How do you grip a surface that offers mostly bare backbone? This site on a bacterial restriction endonuclease combines a glycine-rich strand and loop with aromatic side chains and a polar rim, so a binder has to satisfy hydrogen-bonding groups while also covering greasy patches. All structures here are modelled, and every effect on binding is a prediction drawn from them.

Target: MEAMERSEIIVKKYLLGAGYTDIVHEPDGKVSPDFLVNRQIAVEVRRLNQNEETATGHRGLEETSIPISRRIPKLLDSLGLPARGSSWFVWYSIKRPVPPRNELERAMREALLAFRYRPNQQRTHICLSGLTIEIVPASNMHPTFFVLGGSGDQDAGGFVLGEMQRNLKICVAEKSAKVARVRHRYPEWWLALVDYIGYGLEGGEQDQLRQIVRLEHSWDKIVIVNPRNPQEGFAL

Starting binder, 77 residues: RRYRFDFSISEEFLEEMLDNPDQGEEFFKSFDEIVAVIALLFRLLRKDPKNKKAKKFLKKLKKKYKDPFIAVILLRQ

Co-folded model of the target and the binder:
Amino acid sequence: MEAMERSEIIVKKYLLGAGYTDIVHEPDGKVSPDFLVNRQIAVEVRRLNQNEETATGHRGLEETSIPISRRIPKLLDSLGLPARGSSWFVWYSIKRPVPPRNELERAMREALLAFRYRPNQQRTHICLSGLTIEIVPASNMHPTFFVLGGSGDQDAGGFVLGEMQRNLKICVAEKSAKVARVRHRYPEWWLALVDYIGYGLEGGEQDQLRQIVRLEHSWDKIVIVNPRNPQEGFAL
Amino acid sequence: RRYRFDFSISEEFLEEMLDNPDQGEEFFKSFDEIVAVIALLFRLLRKDPKNKKAKKFLKKLKKKYKDPFIAVILLRQ
């Protein structure tokens, strides 16, 4: 009895909303597909997210950004109480490649402590390996000397349809390779992609995406599912 | 054309900018930053339509950035 991943939960809701009732999760265990529908349709699930290239393939941008977002607020809190009634906002922005977390945190700590020793009332920009820091004074004292102002990711963002086209190529290629050795087990294979780029497309945008996406693939259907409204999905 | 931005603003920093709109105007300079801040202000105003500071800051940002394309992008987010 294994817990279903978030993207799998979303796709199951889509399938139920589309009228399918015979849905088996992980019919072959840890081997693809993620679902078997009506004992005939294998459904493989993946996030449609923004990816970066790695030595071995592709990795979602969030695999780096989420761990950083958990650690930096704790680092800021650890650097002491307000000095002379003053607090300072810290912004960070990720730019890959990012060094190992211990090296990154040490570099951040060193830079922030140097700033604390001699604060600057003007906006301060600090370039580190893997991220940049902006420091600005706060008008009010806060519980700590450094307060998180916000965060960004210089490798993320962009125009929705362009990013969907780029990452569709990545997802389709990756999953086609993953299922290749078991493709023969079922007569029909769908790729269900959970849309973390556009969070759903309107009909005009769907038509535009179909026009710009020219992918050769062997999937019987590729469905894009809105994670915010799973019953609404569309086929490419 | 929808544009996706990827950054977050803490509640403390948003409050700082609402209290000091000139400083906020100078801080946010890139297209992505402006789009995100305006989106946060629209969300705040849906919950609190009487927020004068948010209206004032939004008006200041719209005046500085006279591009109606930004406003259309944000309303569709």
């Amino acid at each position: 009895m294994e817990a279903m991943e978030r993207s799998e939960i979303i796709v199951k809701k889509y399938l139920l909303g589309a009228g399918y009732t015979d849905i088996v999760h992980e019919p072959d265990g840890k081997v693809s597909p993620d679902f078997l529908v009506n004992r005939q349709i294998a459904v493989e699930v993946r996030r449609l997210n923004q990816n970066e290239e790695t030595a071995t393939g592709h990795r979602g941008l969030e695999e780096t950004s989420i761990p950083i977002s958990r650690r930096i607020p704790k680092l800021l809190d650890s650097l002491g109480l307000p000095a002379r009634g003053s607090s300072w906002f810290v912004w960070y922005s990720i730019k890959r490649p990012v060094p190992p977390r211990n090296e990154l945190e040490r570099a951040m700590r060193e830079a922030l402590l140097a700033f604390r020793y001699r604060p600057n009332q003007q906006r301060t920009h600090i370039c580190l390996s893997g991220l940049t820091i902006e420091i600005v004074p706060a008008s009010n004292m806060h519980p700590t000397f450094f307060v998180l102002g916000g965060s960004g990711d210089q490798d993320a963002g962009g125009f929705v349809l362009g990013e969907m086209q780029r990452n569709l190529k990545i997802c389709v290629a990756e999953k086609s390779a993953k299922v290749a050795r078991v493709r023969h087990r079922y007569p029909e294979w769908w790729l269900a992609l959970v849309d973390y780029i556009g969070y759903g497309l309107e009909g005009g945008e769907q038509d535009q995406l179909r026009q710009i996406v020219r992918l050769e693939h062997s999937w019987d259907k590729i469905v894009i599912v809105n994670p915010r409204n799973p019953q609404e999905g569309f086929a490419l | 054309r929808r544009y996706r931005f990827d950054f977050s603003i803490s509640e403390e920093f948003l409050e700082e900018m609402l209290d000091n709109p000139d400083q906020g105007e100078e801080f946010f300079k890139s297209f992505d930053e402006i789009v995100a801040v305006i989106a946060l202000l629209f969300r705040l105003l849906r919950k609190d339509p009487k927020n004068k500071k948010a209206k004032k800051f939004l008006k200041k940002l719209k005046k500085k950035y006279k591009d109606p394309f930004i406003a259309v992008i944000l309303l569709r987010q």

Each variant is built on the baseline, the best design so far, and compared with it. Substitutions are always in the binder, and target residues are labelled as such.

Should we worry that D6P, F13L and E16D might wreck predicted binding? D6 sits in a loop, bonded through its backbone to target D153, a like charge. In the first helix, F13 rests on target F89, W91 and G149, and E16 hydrogen-bonds to target S139.

Result: No, binding is predicted to improve, and this becomes the baseline. P6 keeps the backbone bond without the charge, L13 keeps the same partners, and D16 adds bonds to target N140 and H142. Less repulsion and a richer polar network may both contribute.

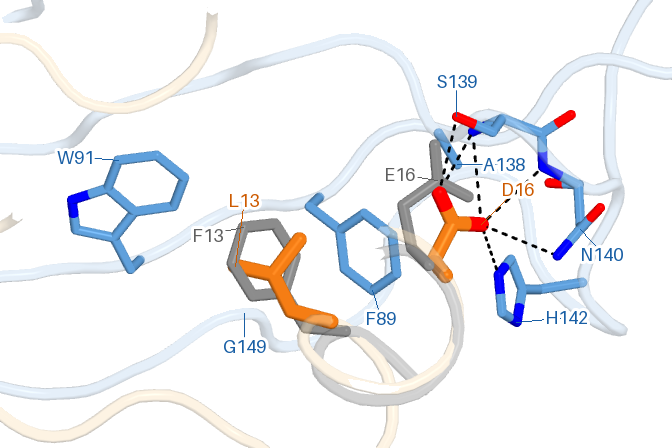
E16D and F13L near target F89, W91, S139, N140 and H142, with old side chains gray, new ones orange and target residues blue. Throughout, dashed lines are the polar contacts of just the one model drawn; the discussion ignores those that don't recur across predictions.

Is the Y3L, R4I, Q23K variant predicted to bind less well than the baseline? In the N-terminal loop, Y3 lies against target G158 and F159, and R4 bonds to the backbone of target G158, Y196 and I197. Q23, in the second helix, bonds to target P137 and S139.

Result: Yes, less well, by prediction. L3 retains only target F159, I4 keeps just the G158 bond, and K23 merely grazes target S139. The new nonpolar contacts of I4 apparently fail to offset these losses.

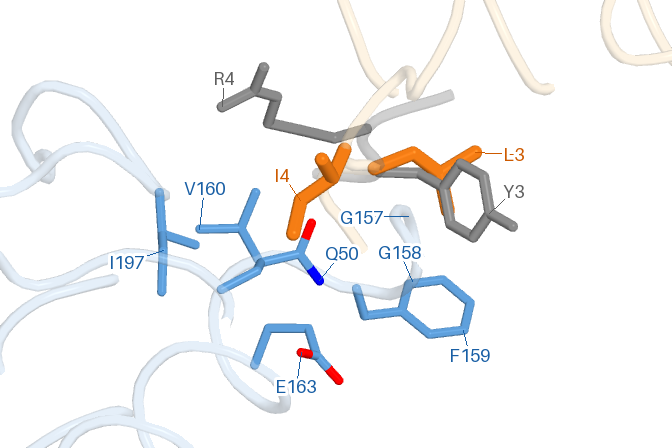
R4I and Y3L beside target G158, F159, V160 and I197.

Do L13V, F27L and E33K raise, lower or preserve modelled binding? L13 covers target F89, W91 and G149. F27, in the second helix, touches target V136 and P137, and E33, in the third, forms a salt bridge with target R123.

Result: They lower predicted binding. V13 keeps its partners, L27 shifts to target W91, and K33 pairs with target E134 instead. Smaller side chains at 13 and 27 may fill the surface less completely.

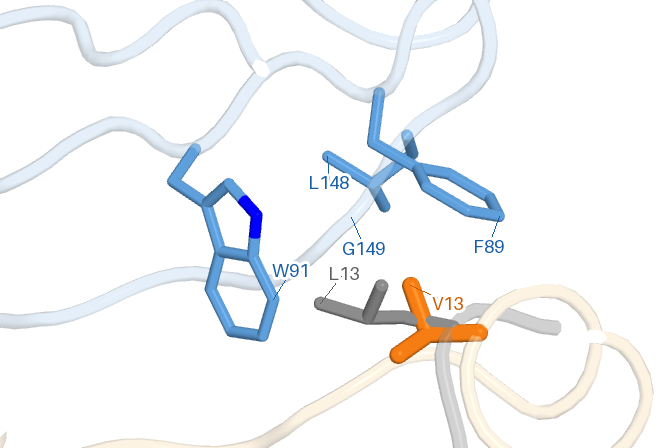
L13V near target F89, W91 and G149.

How is the Y3L, P6S variant expected to bind compared with the baseline? Y3 contacts target G158 and F159, while P6 touches target A156 and holds the backbone bond to target D153.

Result: It is predicted to bind far more weakly. S6 loses that bond, and the N-terminal segment slips by one residue: R1 replaces R2 at target V160, and L3 now bonds to target G158. This shifted register probably fits poorly.

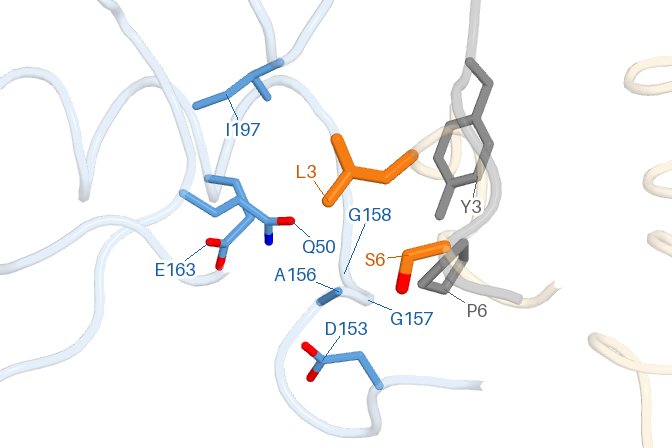
Y3L and P6S near target D153, A156 and G158, with the old binder laid onto the new pose.

What is the computed binding outcome of E26D with F27Y? In the second helix, E26 has no lasting target contact. F27 lies on target V136 and P137 and makes a backbone hydrogen bond with target R123.

Result: Improved binding in the model, giving a new baseline. D26 gains a backbone bond with target R123. Y27 meets target F89 and bonds to target S139, which D16 partly releases. A ring tipped with a hydroxyl plausibly suits this border between greasy and polar surface, though D26 may share the credit.

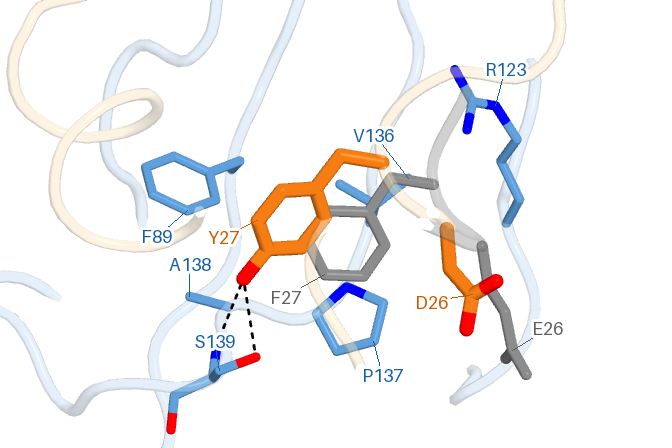
F27Y and E26D near target F89, R123, V136 and S139.

Do I9T and Q23G help or hurt? I9, on the binder's strand, leans against target W91, and Q23 only brushes target S139.

Result: They hurt predicted binding badly. T9 still reaches target W91, G23 has no stable contact, and R1 displaces R2 at target V160. Threonine may cover the indole less well, and glycine may loosen the helix.

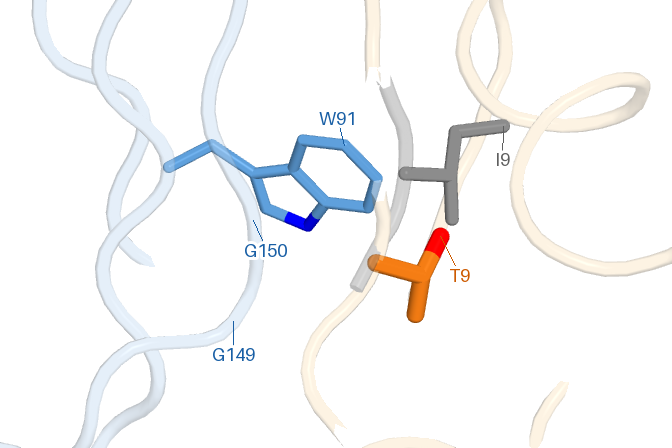
I9T beside target W91, G149 and G150.

Is there reason to fear that D32W and L74M will spoil modelled binding? Both positions are helical, and neither makes steady contact with the target.

Result: Yes, binding is predicted to worsen. Neither new side chain engages the target, and Y27 adds a contact with target V136, so the contacts do not explain the decline.

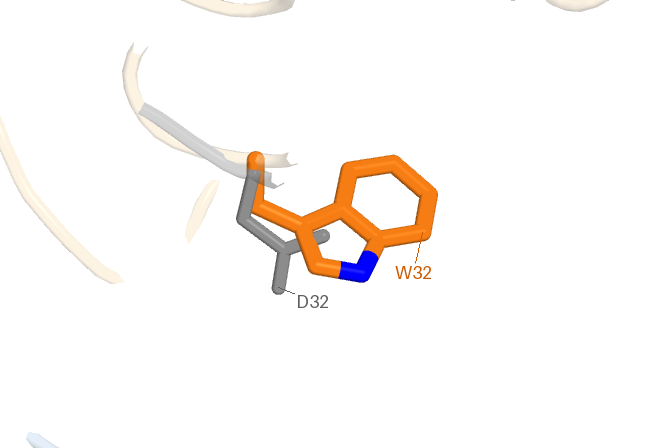
D32W, with no target residue close enough to draw.

Would the Y3L, N20H variant be expected to bind less well than the baseline? Y3 rests on target G158 and F159. N20, in the loop after the first helix, touches target S139 and bonds to target N140.

Result: Yes, far less well in the model. H20 reproduces the asparagine's contacts, but L3 leaves target F159 and the N-terminal register slips. That makes Y3L the likelier cause.

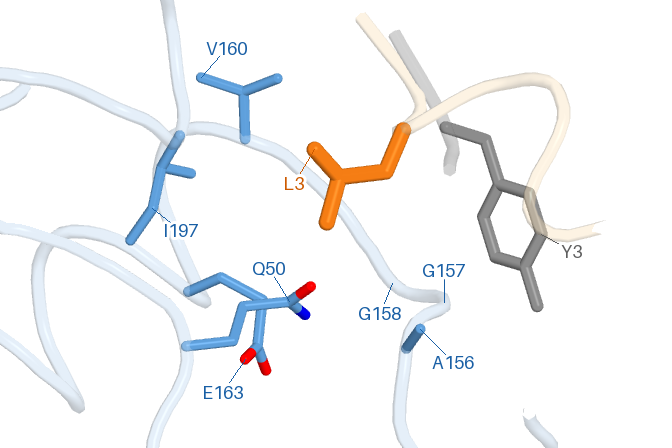
Y3L near target G157, G158, V160 and I197.

Consider R4I, N20H and E33Q: is computed binding raised, lowered or preserved? R4 touches target V160 and Y199 and bonds to the backbone of target G158 and I197. N20 bonds to target N140, and E33 pairs with target R123.

Result: Predicted binding is roughly preserved, and the baseline stays. I4 keeps the G158 bond, H20 keeps the N140 bond, and Q33 trades the salt bridge for contact with target W91. These positions seem tolerant, although gains and losses could be cancelling.

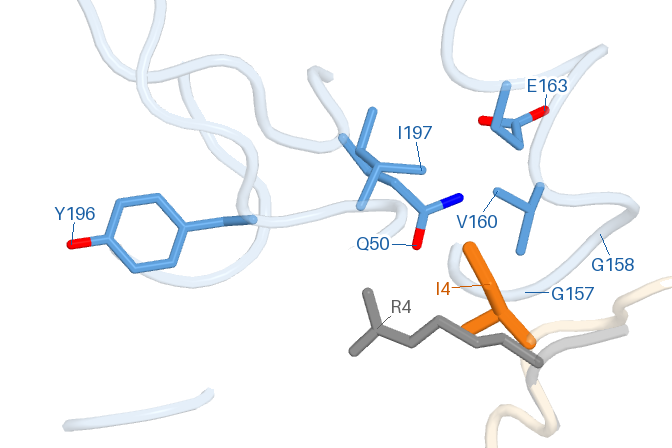
R4I near target G157, G158, V160 and E163.

How does the S8T, D32W variant compare with the baseline? S8, on the strand, bonds to target S151 through both backbone and side chain. D32 has no regular partner on the target.

Result: It is expected to bind much more weakly. T8 keeps only the backbone bond, I9 leaves target W91, and W32 finds no partner. Threonine's extra methyl may disturb the strand's fit, but D32W could also contribute.

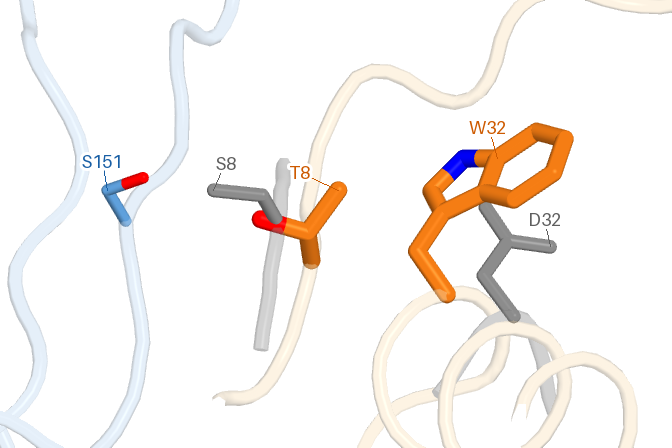
S8T and D32W, with target S151.

How would you characterise the outcome of F28I, S30E and E33Q? F28, in a loop, sits against target W91. S30 makes no consistent contact, and E33 bridges to target R123.

Result: Impaired binding is predicted. I28 scarcely reaches target W91, which F7 also leaves. Q33 bonds to target E134, but E30 brings a like charge near that residue. Lost aromatic packing and repulsion are both plausible causes.

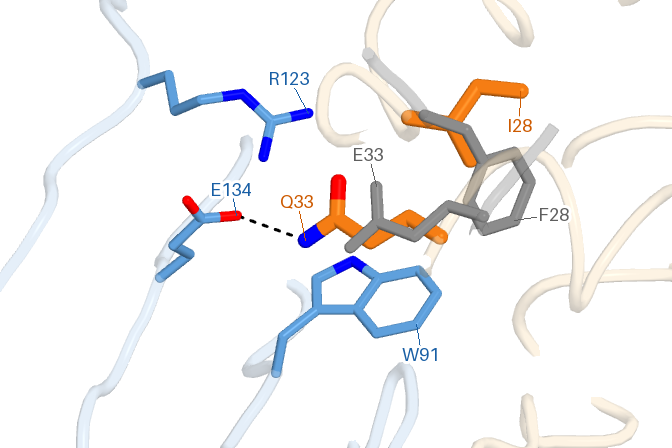
E33Q and F28I near target W91, R123 and E134.

Do Y3N, P6S and S10M help or hurt? Y3 touches target G158 and F159, P6 bonds to target D153, and S10, just past the strand, bonds to the backbone of target L148 and G149.

Result: They hurt greatly, according to the prediction. The model cannot place this variant reliably, so its contacts are unknown. Altering three attachment points along one segment may be too much.

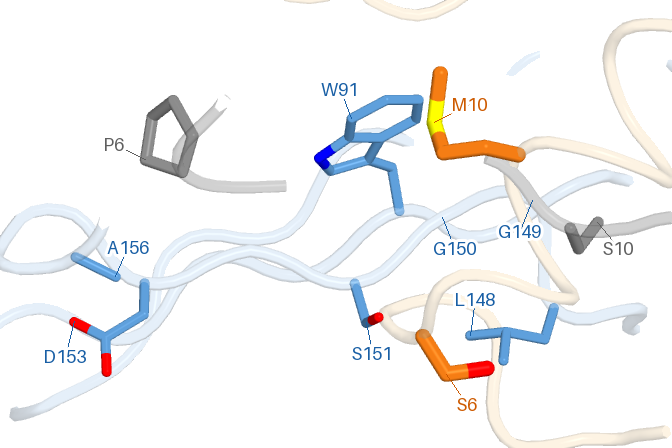
P6S and S10M near target L148, G149, D153 and A156, with the variant laid onto the earlier design's pose.

Should we be concerned that S10N and D26N might damage modelled binding? S10 bonds to target L148 and G149, and D26 has its backbone bond with target R123.

Result: No, predicted binding is about the same, and the baseline stands. N10 keeps the backbone pairing with target G149, while N26 only skims target R123. The bonds given up appear dispensable in this combination.

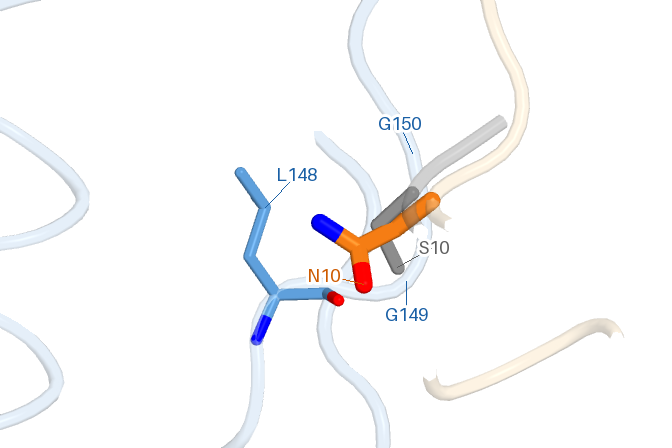
S10N beside target L148, G149 and G150.

Is the R4I, F28I, K29G variant predicted to bind less well than the baseline? R4 bonds to target G158 and I197, F28 contacts target W91, and neighbouring K29 lightly touches target R123.

Result: Yes, weaker binding is predicted. I4 keeps only the G158 bond, G29 stays marginal, and both I28 and F7 come off target W91. Since R4I was tolerated in an earlier combination, suspicion falls on positions 28 and 29.

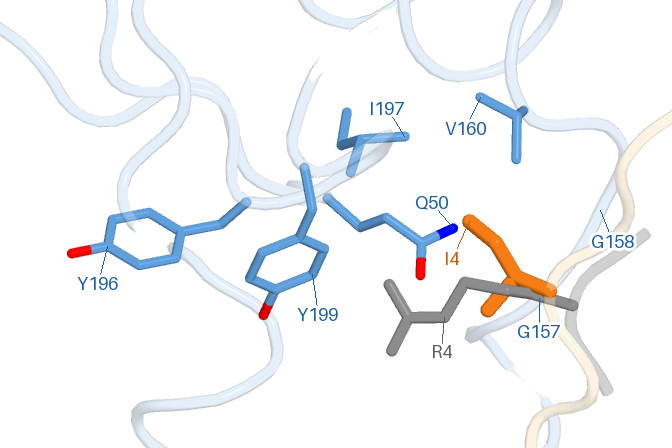
R4I near target G157, G158, V160 and Y199.

Do F7W and Y27K raise, lower or preserve predicted binding? F7, on the strand, meets target W91. Y27 touches target F89 and bonds to target R123 and S139.

Result: They sharply lower computed binding. W7 spreads onto target S93, S151 and G152. K27 still reaches target F89 and S139 but loses the R123 bond, and R1 again displaces R2. The larger ring may crowd the strand, and lysine may be a poor stand-in for tyrosine's flat face.

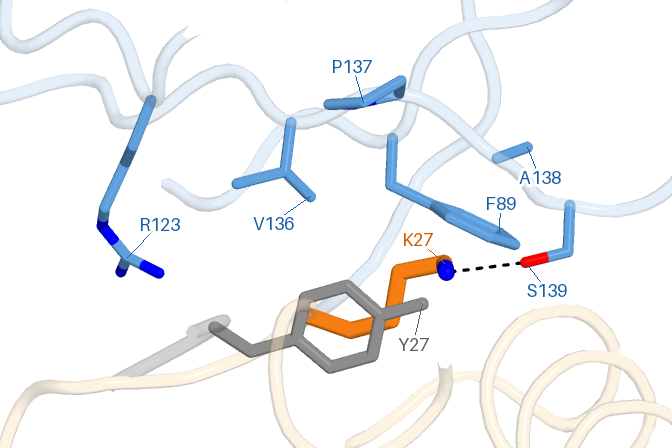
Y27K near target F89, R123, A138 and S139.

How is the E12A, F28I, D32W variant expected to bind relative to the baseline? E12, in the first helix, lies against target V147, and F28 against target W91. D32 has no steady partner.

Result: Far more weakly, the model suggests. A12 hardly reaches the target, and neither I28 nor W32 holds a contact. F7 also leaves target W91 and L75 leaves target F159, so several small packing losses probably add up.

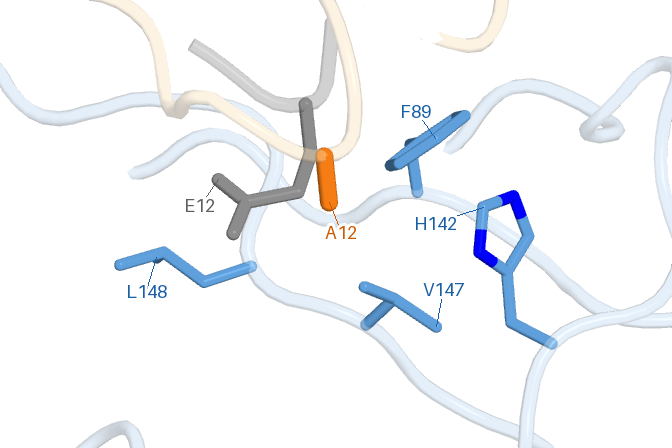
E12A near target F89, H142 and V147.

What is the modelled binding outcome of F5L with F28L? F5, in the N-terminal loop, grazes target G157, while F28 rests on target W91.

Result: Predicted binding is impaired. L5 remains peripheral, and both L28 and I9 lose target W91. Leucine, like isoleucine, seems unable to replace the ring at 28, though that change never comes alone.

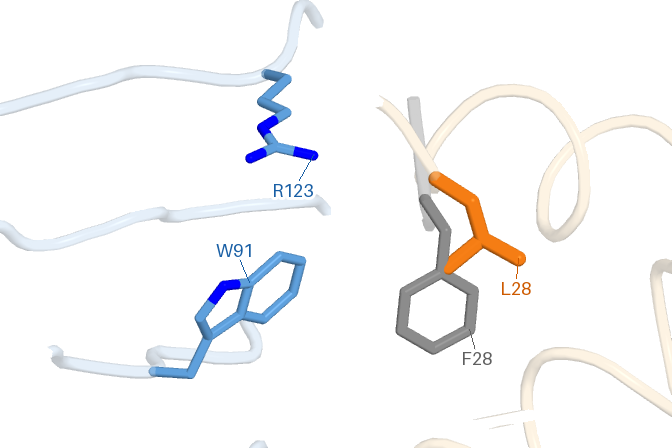
F28L near target W91 and R123.

Do Y3L, N20H and E33Q help or hurt? Y3 touches target G158 and F159, N20 bonds to target N140, and E33 pairs with target R123.

Result: They hurt considerably in the model. H20 keeps its bond and Q33 moves to target W91, but L3 leaves target F159 and the register slips. The same N20H and E33Q were tolerated alongside R4I, which points toward Y3L.

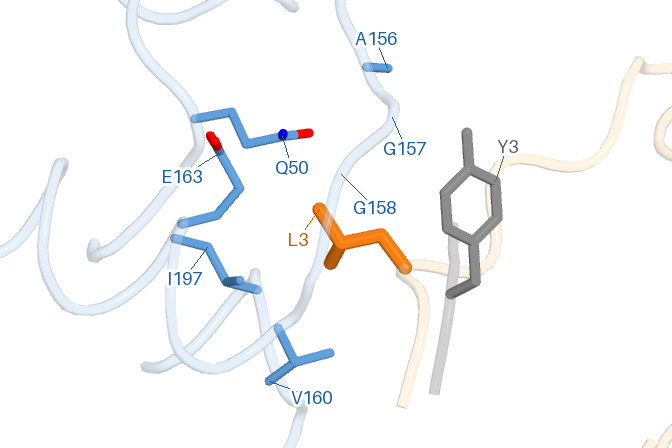
Y3L near target G157, G158, V160 and I197.

The best design overall carries D6P, F13L, E16D, E26D and F27Y. It is predicted to bind far better than the starting binder, with a confidently modelled interface.

Final binder: RRYRFPFSISEELLEDMLDNPDQGEDYFKSFDEIVAVIALLFRLLRKDPKNKKAKKFLKKLKKKYKDPFIAVILLRQ

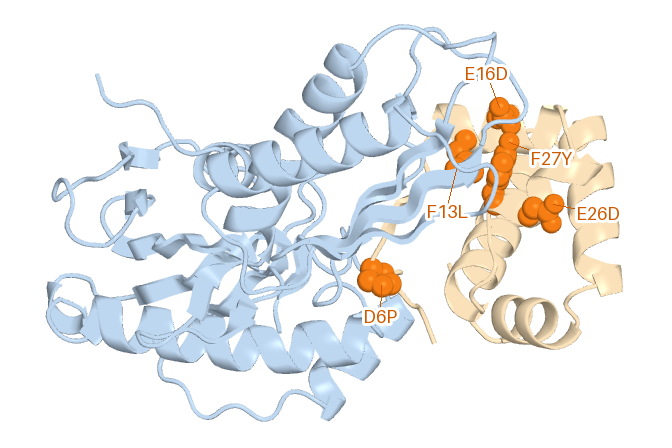
The final complex, with the target pale blue, the binder pale orange and side chains that differ from the start as orange spheres.

What does this target want? The predictions favor an extended segment held in register, with binder positions 2, 4, 6, 8 and 10 pairing with the backbone of target V160, G158, D153, S151 and G149. Along it, they favor R2 near target E205, aromatic Y3 against target F159, uncharged P6 beside target D153, and small, polar S8.

They also favor nonpolar cover for target W91 and F89 from binder F7, I9, L13 and F28, with D16 and Y27 hydrogen-bonding to the rim at target S139, N140 and H142. Positions 4, 10, 20, 26 and 33 look more forgiving.

The models argue against shifting the N-terminal register, replacing the rings at 3 and 28, putting like charges together, and placing tryptophan at 32, where it finds no partner. Because every substitution comes in company, each individual preference remains an inference.